# Fitting a two-helix minibinder to an E2 ubiquitin-conjugating enzyme

The starting design is a 73-residue minibinder whose two helices lie against an E2 ubiquitin-conjugating enzyme from Amniota.

Target: MSTPARRRLMRDFKRLQEDPPVGVSGAPSENNIMQWNAVIFGPEGTPFEDGTFKLIIEFSEEYPNKPPTVRFLSKMFHPNVYADGSICLDILQNRWSPTYDVSSILTSIQSLLDEPNPNSPANSQAAQLYQENKREYEKRVSAIVEQSWNDS

Starting design: MSEEDEEEIEELEEAYRKQKQYLLRLADKRARRLREKGISRRKRRKLVKAFIRAIEWILRQIERFIERIREEE

Predicted structure:
């Protein structure tokens, strides 16, 4: 039986295929529309350029009234990403809106890669390097970008 | 399966074909850009291979899901 969340996710999938944002893509897992696999390519001109980052998105039946959970499967080094890959991003928490869809979630995460939020540190070492030693921050990010190539 | 359901599946399949073409063109553009920048052959091969594999991985997920929808209808 199709639920409101499942019907909304089908609409999200159709939009994502018909009007894909630059550098992101995603699809439901074969056997579970409530769990999606996604990829974000690091934006050109950023420290994450050329990265191929895999993510998993998990929805509840309360979607879109409640946000999904989103987690990087690829190894990540970013001020707002926890060691387990979970993401500290306001639109996934207290600033969620039912008008956001999978496309806007993925583009927001892609934008977060180049625009860390200093008020939501999830990785204190990454946050400190971002603010105090950009050269070392970018060196650490470059290593993570190369690691993403082996995850493929 | 109704005519409306069949039309909806056909729209998804057309969207998939467009997405596939887009991603493959993106891979070609990336490969050409890397050659133009003079990045070492070893690093370039690694980058291109990883980019293609990620694209193939996501395209396979999309294709399998559309197949699943068609089988259920």

The binder's first helix runs past the target's N-terminal helix, with Leu12 against target Phe13 and Lys14, and Ala15 against target Gln17 and Glu18. Farther along, binder Arg30, Arg33 and Lys37 form salt bridges with an acidic loop region made of target Glu44, Glu49 and Asp50.

The second helix crosses the target's sheet. It starts beside target Trp149, lays Phe51 on target Phe41 and Ile58 on target Ser25, Gly26 and Val39, and brings Ile62 and Phe65 to target Phe13.

Every structure and outcome here comes from computational prediction, with no assay behind it. Each variant is built on the parent, the best design so far, and its changes are carried forward only if it improves on that parent.

## Variant 1

Leu12Trp/Arg33Tyr/Lys37Tyr is predicted to destabilize the complex. The larger Trp12 keeps target Phe13 and reaches Met10, Pro28 and Ile33, but leaves Lys14. Meanwhile, the neutral tyrosines give up the salt bridges to target Glu44 and Glu49 and find little in return. Either crowding by the indole or the lost charge pairing could be responsible.

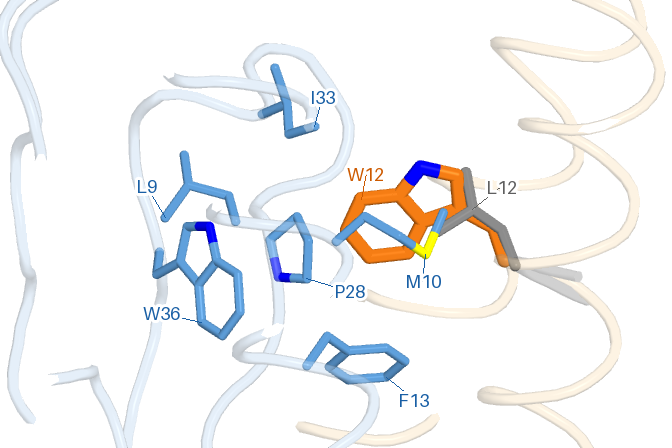
Leu12Trp near target Met10, Phe13, Pro28 and Ile33, with the old binder laid onto the new pose (old side chain gray, new orange, target residues blue). Throughout, dashed lines are the polar contacts of just the one model drawn; the text counts only contacts that most of the models share.

## Variant 2

Leu47Phe/Ile58Tyr/Arg68Tyr is a far poorer predicted binder. Phe47 meets target Asp50 and Trp149 just as leucine does, while Tyr68 drops the hydrogen bond to target Asn31. Tyr58 hydrogen-bonds to target Gln17 but no longer rests on Val39. A long aromatic side chain may fit badly where the helix lies close to the sheet, although none of these changes is tested alone.

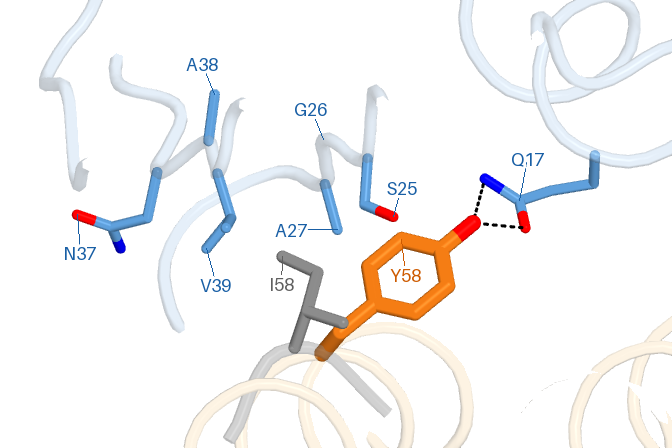
Ile58Tyr among target Gln17, Ser25, Gly26 and Val39.

## Variant 3

Leu47Thr is predicted to be harmless, with no gain either. Near the start of the second helix, the shorter threonine still touches target Trp149 but lets go of Asp50. This suggests that the position does not need a large hydrophobic side chain and that its contact with Asp50 is dispensable.

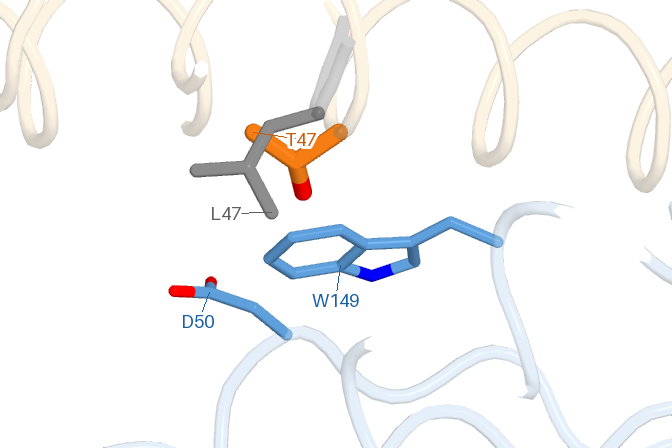
Leu47Thr beside target Asp50 and Trp149.

## Variant 4

Tyr22Phe is expected to leave affinity about where it is. In the parent, this first-helix tyrosine only grazes the target loop from Pro21 to Gly23. Phenylalanine settles more closely on target Pro20, Pro21 and Val22, a natural nonpolar setting for a ring, yet the closer fit brings no clear benefit. The hydroxyl seems unimportant in this parent.

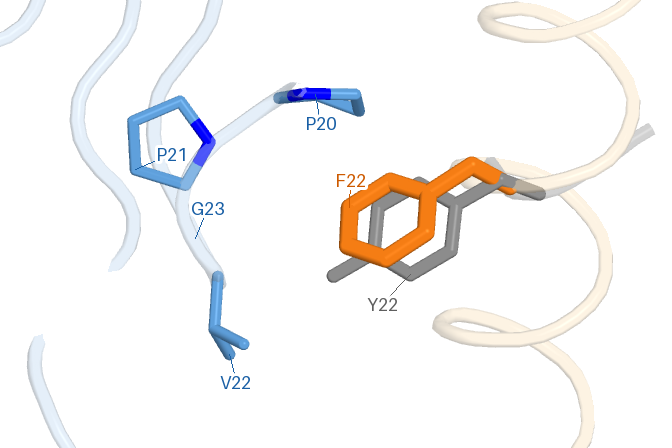
Tyr22Phe beside target Pro20, Pro21, Val22 and Gly23.

## Variant 5

Gln61Gly makes no real difference to the predicted stability of the complex. Removing the side chain eliminates a hydrogen bond to target Asn37 and leaves only a glancing approach to target Pro28, Ser29 and Glu30. That bond is probably worth little, as often happens when water can satisfy the same polar groups.

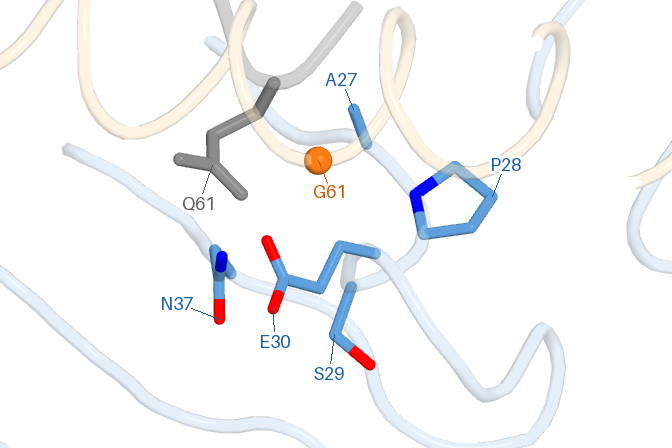
Gln61Gly near target Pro28, Ser29, Glu30 and Asn37.

## Variant 6

With Arg33His/Arg53Asn/Gln61Thr, the design is neither a better nor a poorer predicted binder. His33 replaces the salt bridge to target Glu44 with a hydrogen bond, and Asn53 stays against target Ser152. Thr61 keeps a hydrogen bond to target Asn37 while also leaning on Ala27. Each shorter polar residue holds on to its old partner, which may be why the set is tolerated.

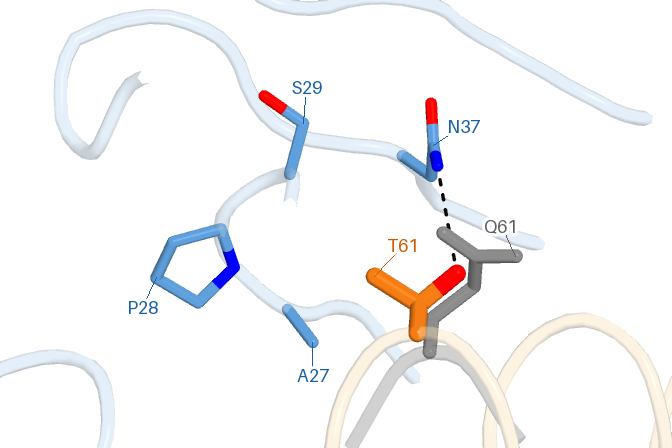
Gln61Thr beside target Ala27, Pro28, Ser29 and Asn37.

## Variant 7

Ala15Tyr is expected to enhance affinity, and it becomes the parent. The residue faces target Gln17 and Glu18 both before and after, but a ring can cover much more of these long side chains than a methyl group can. That added coverage is the likely gain. Nearby, binder Gln19 leaves target Pro20 and picks up a hydrogen bond to Gln17.

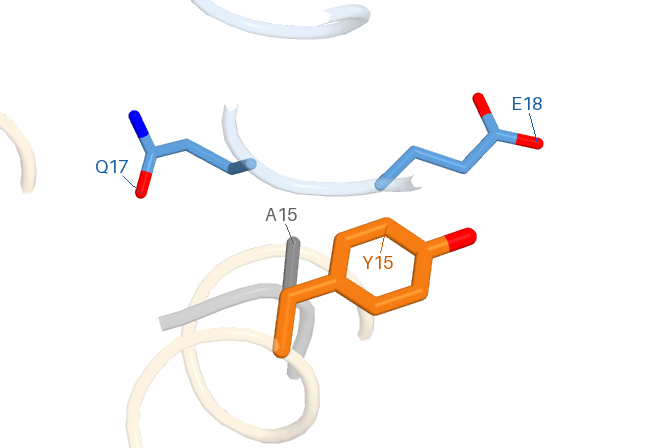
Ala15Tyr against target Gln17 and Glu18.

## Variant 8

Tyr22His is predicted to be harmful. Histidine rests on target Pro20, whereas tyrosine only skims Val22 and Gly23, and binder Gln19 loses its hydrogen bond to target Gln17. Phenylalanine also reaches Pro20 and carries no penalty, so that contact is an unlikely culprit. A smaller, more polar ring may be less suited to this proline-rich loop.

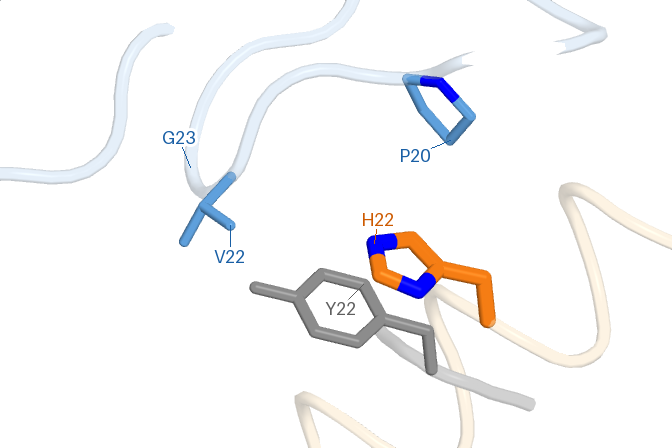
Tyr22His near target Pro20, Val22 and Gly23.

## Variant 9

Leu47Ile is predicted to be neutral, so the parent keeps its leucine. In this parent leucine touches only target Trp149, and isoleucine adds Asp50. Threonine loses that same contact without consequence, so the two results together suggest that the position accepts several modestly sized side chains.

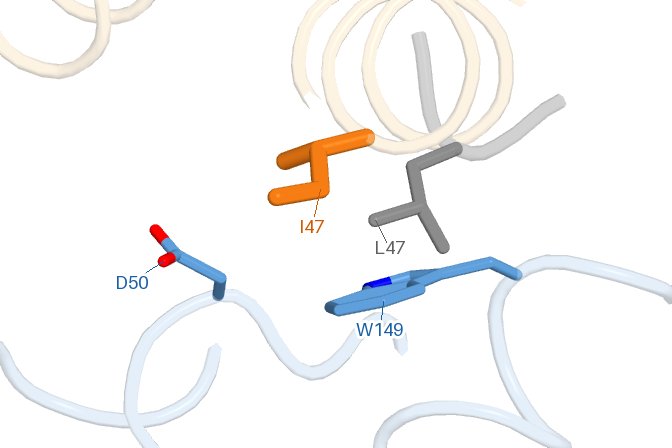
Leu47Ile beside target Asp50 and Trp149.

## Variant 10

Ile58Leu is predicted to destabilize the complex severely. Leucine keeps target Ser25 and Val39 but loses Gly26. The first helix suffers too, with binder Leu12 leaving target Lys14 and binder Tyr15 leaving target Glu18.

The two side chains are isomers, so shape is the likely issue. Isoleucine branches close to the backbone and may fill the shallow space over the glycine in a way that leucine cannot.

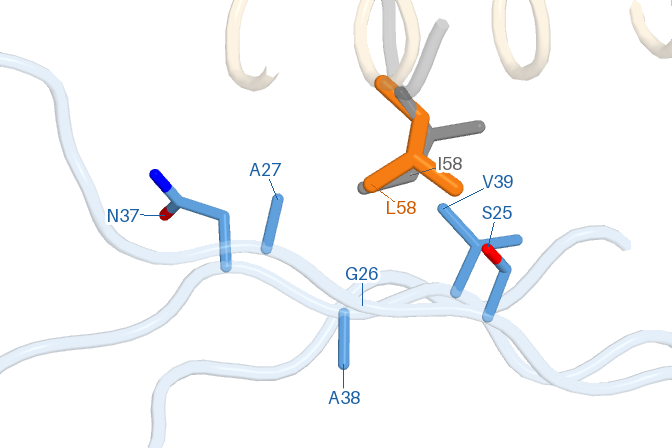
Ile58Leu over target Ser25, Gly26 and Val39.

## Variant 11

Gln19Met/Tyr22His/Arg53Ala is expected to reduce affinity sharply. Met19 trades hydrogen bonds to target Gln17 and Ser25 for simple packing against Gln17. His22 again sits on target Pro20, and Ala53 touches target Ser152. Binder Glu8 also loses a salt bridge to target Lys14. Tyr22His is unfavorable on its own and probably contributes, but the rest of the loss cannot be assigned.

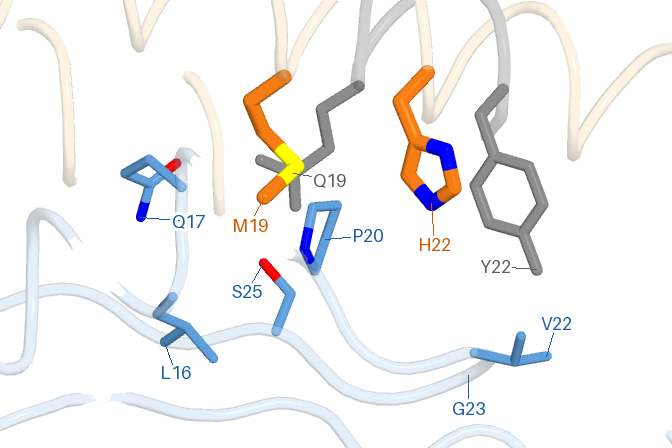
Gln19Met and Tyr22His near target Gln17, Pro20, Gly23 and Ser25.

## Variant 12

Ile62Phe gives a poorer predicted binder. Isoleucine sits between the target's helix and sheet, touching Phe13, Gln17 and Ala27, whereas phenylalanine retains only Phe13. Binder Gln19 also loses its hydrogen bond to target Gln17. With these neighbors, the larger ring apparently cannot settle into the space.

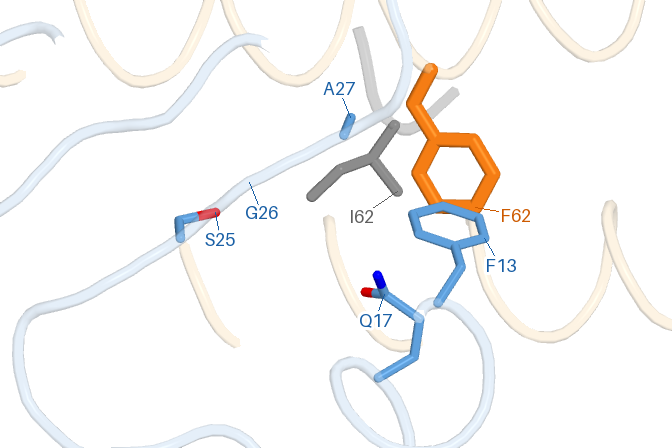
Ile62Phe near target Phe13, Gln17 and Ala27.

## Variant 13

Gln19Met/Leu47Ile/Ile62Phe is predicted to stabilize the complex, and all three changes pass into the new parent. Met19 gives up the glutamine's hydrogen bonds and lies against target Phe13, Gln17 and Ala27. Phe62 now reaches target Ala27 and Pro28 as well as Phe13, and Ile47 adds target Asp50.

On the same parent, Ile62Phe alone is unfavorable and Leu47Ile alone is neutral, while Gln19Met appears in the much poorer variant 11. A plausible reading is that flexible Met19 and bulky Phe62 fit together as a nonpolar cluster around target Phe13 and Ala27, though that pair is never isolated.

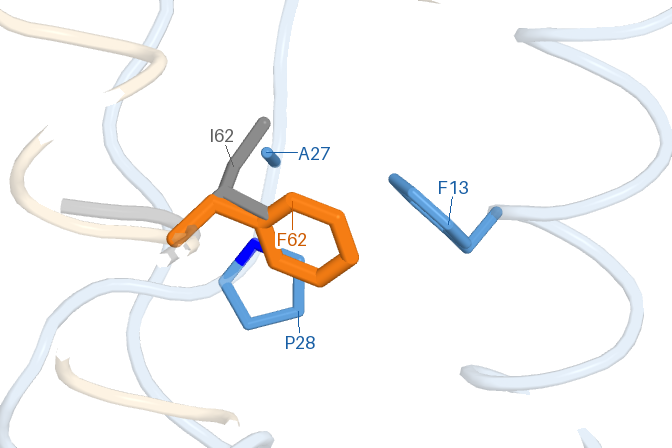
Ile62Phe beside target Phe13, Ala27 and Pro28, with the old binder laid onto the new pose.

## Variant 14

Arg30Glu has no appreciable effect on expected affinity. The charge reversal replaces a salt bridge to target Asp50 with two negative groups close together, which would ordinarily be unfavorable. The contacts do not explain the tolerance, though flexible side chains and screening by solvent could soften the repulsion.

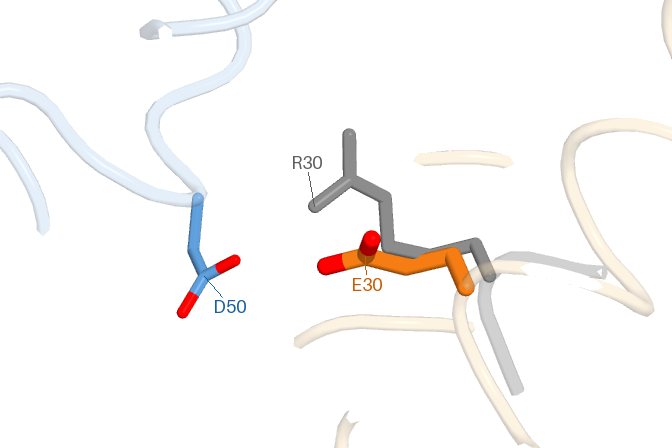
Arg30Glu beside target Asp50.

## Variant 15

Arg64Lys is predicted to be neither helpful nor harmful. Lysine keeps the positive charge and still lies along target Glu30, but the salt bridge is gone. Binder Gln61 also loses its hydrogen bonds to target Glu30 and Asn37. As in variant 5, the polar links along this part of the second helix appear to carry little weight.

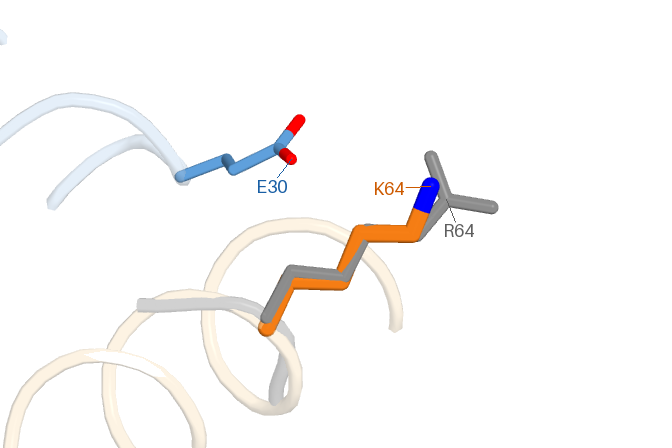
Arg64Lys beside target Glu30.

## Variant 16

Ile47Pro is predicted to be very harmful. Proline keeps target Trp149 and loses Asp50, but so does the tolerated threonine, which points to the backbone as the cause. Proline lacks an amide hydrogen and may distort the second helix. In keeping with that, binder Lys43 comes off target Trp149, and binder Lys46 loses a salt bridge to target Glu146.

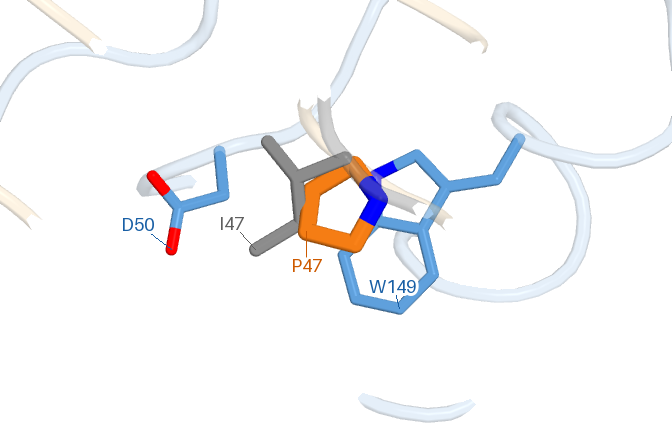
Ile47Pro beside target Asp50 and Trp149.

## Variant 17

Phe51Tyr makes a better predicted binder and is adopted as the parent. The ring stays on target Phe41 and now also meets Asp50 and Thr52, with a new hydrogen bond to Asp50. Tyrosine seems well matched to a spot where an aromatic surface borders an acidic group.

The first helix gains contacts as well. Binder Tyr22 hydrogen-bonds to the backbone of target Pro21 and Gly23, and binder Leu23 reaches target Ser25, so the benefit may extend beyond the added hydroxyl.

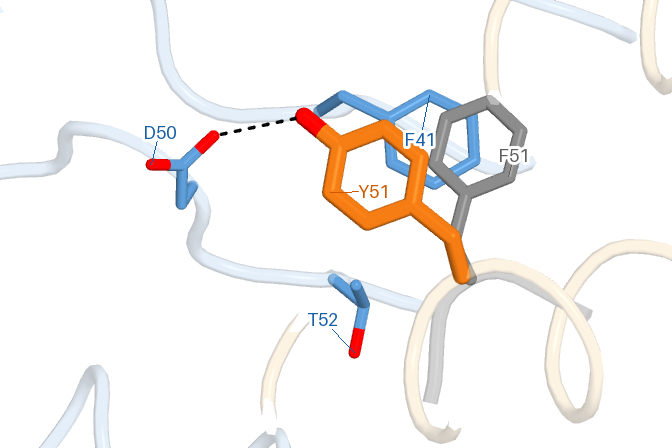
Phe51Tyr among target Phe41, Asp50 and Thr52.

## Variant 18

Lys46Phe leaves the predicted stability essentially unchanged, and lysine is retained. Both side chains lie against target Trp149, at the end of the interface. Pairing one aromatic ring with another looks attractive, but the lysine's long aliphatic stem may already supply as much packing as this spot rewards.

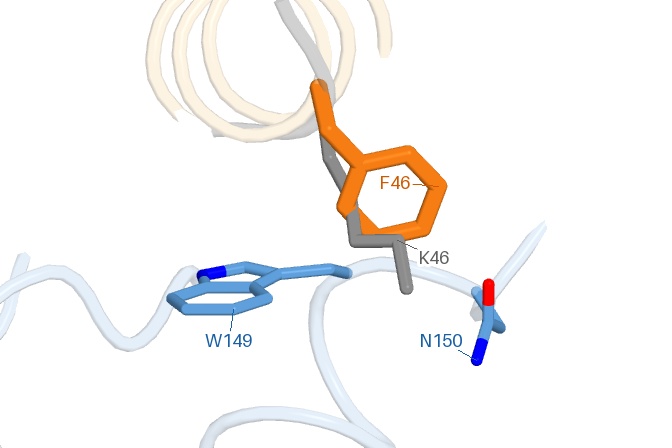
Lys46Phe near target Trp149 and Asn150.

## Variant 19

Leu23Val/Leu26Gln/Lys46Phe is expected to reduce affinity. The shorter Val23 no longer reaches target Ser25, polar Gln26 leaves target Phe41, and Phe46 only brushes target Trp149. Binder Tyr22 also loses its hydrogen bonds to the target backbone. Since Lys46Phe is neutral alone, the loss probably comes from replacing one or both leucines, which help seat the first helix on the sheet.

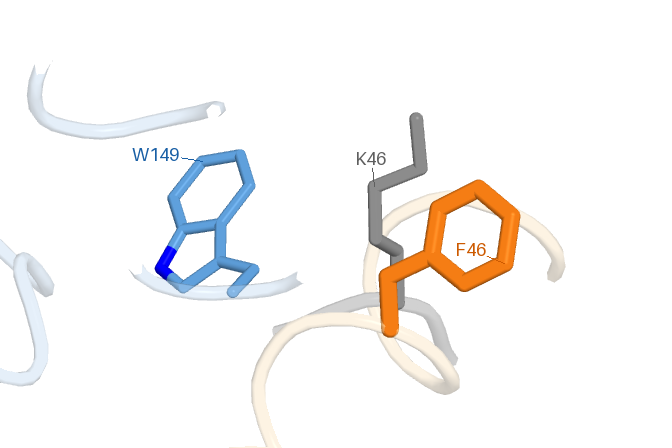
Lys46Phe near target Trp149.

## The resulting design

The best design is variant 17, which carries Ala15Tyr/Gln19Met/Leu47Ile/Phe51Tyr/Ile62Phe. It is a far better predicted binder than the starting design, and its interface is modelled with confidence.

Final design: MSEEDEEEIEELEEYYRKMKQYLLRLADKRARRLREKGISRRKRRKIVKAYIRAIEWILRQFERFIERIREEE

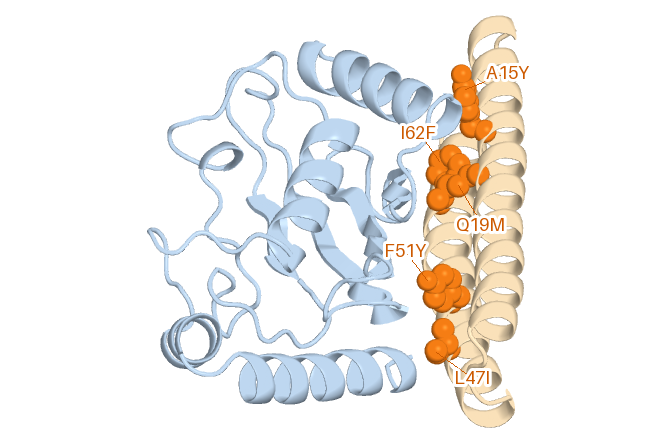
The whole final complex, with the target in pale blue, the binder in pale orange and the side chains that differ from the start as orange spheres.

## What this target wants from a binder

The predictions favor close, shape-matched packing across the target's sheet and N-terminal helix. At binder position 58 they favor isoleucine over target Ser25, Gly26 and Val39, where even leucine is costly. Tyrosine is preferred at position 51, covering target Phe41 and hydrogen-bonding to Asp50, and at position 15, lying along target Gln17 and Glu18.

Around target Phe13 and Ala27, the favored arrangement is Met19 with Phe62, obtained alongside Ile47. Phenylalanine at 62 is disfavored when introduced alone. The predictions also support keeping the pair of leucines at 23 and 26, and a large ring at 22, where phenylalanine matches tyrosine in the starting design but histidine later falls short.

The binder has more freedom at positions 30, 46, 61 and 64, and position 47 accepts leucine, isoleucine or threonine. Individual salt bridges often seem dispensable, although the variant that removes those at both 33 and 37, while enlarging position 12, fares worse. Above all, the predictions argue against proline at 47, against reshaping Ile58, and against assuming that a larger side chain will help regardless of its neighbors.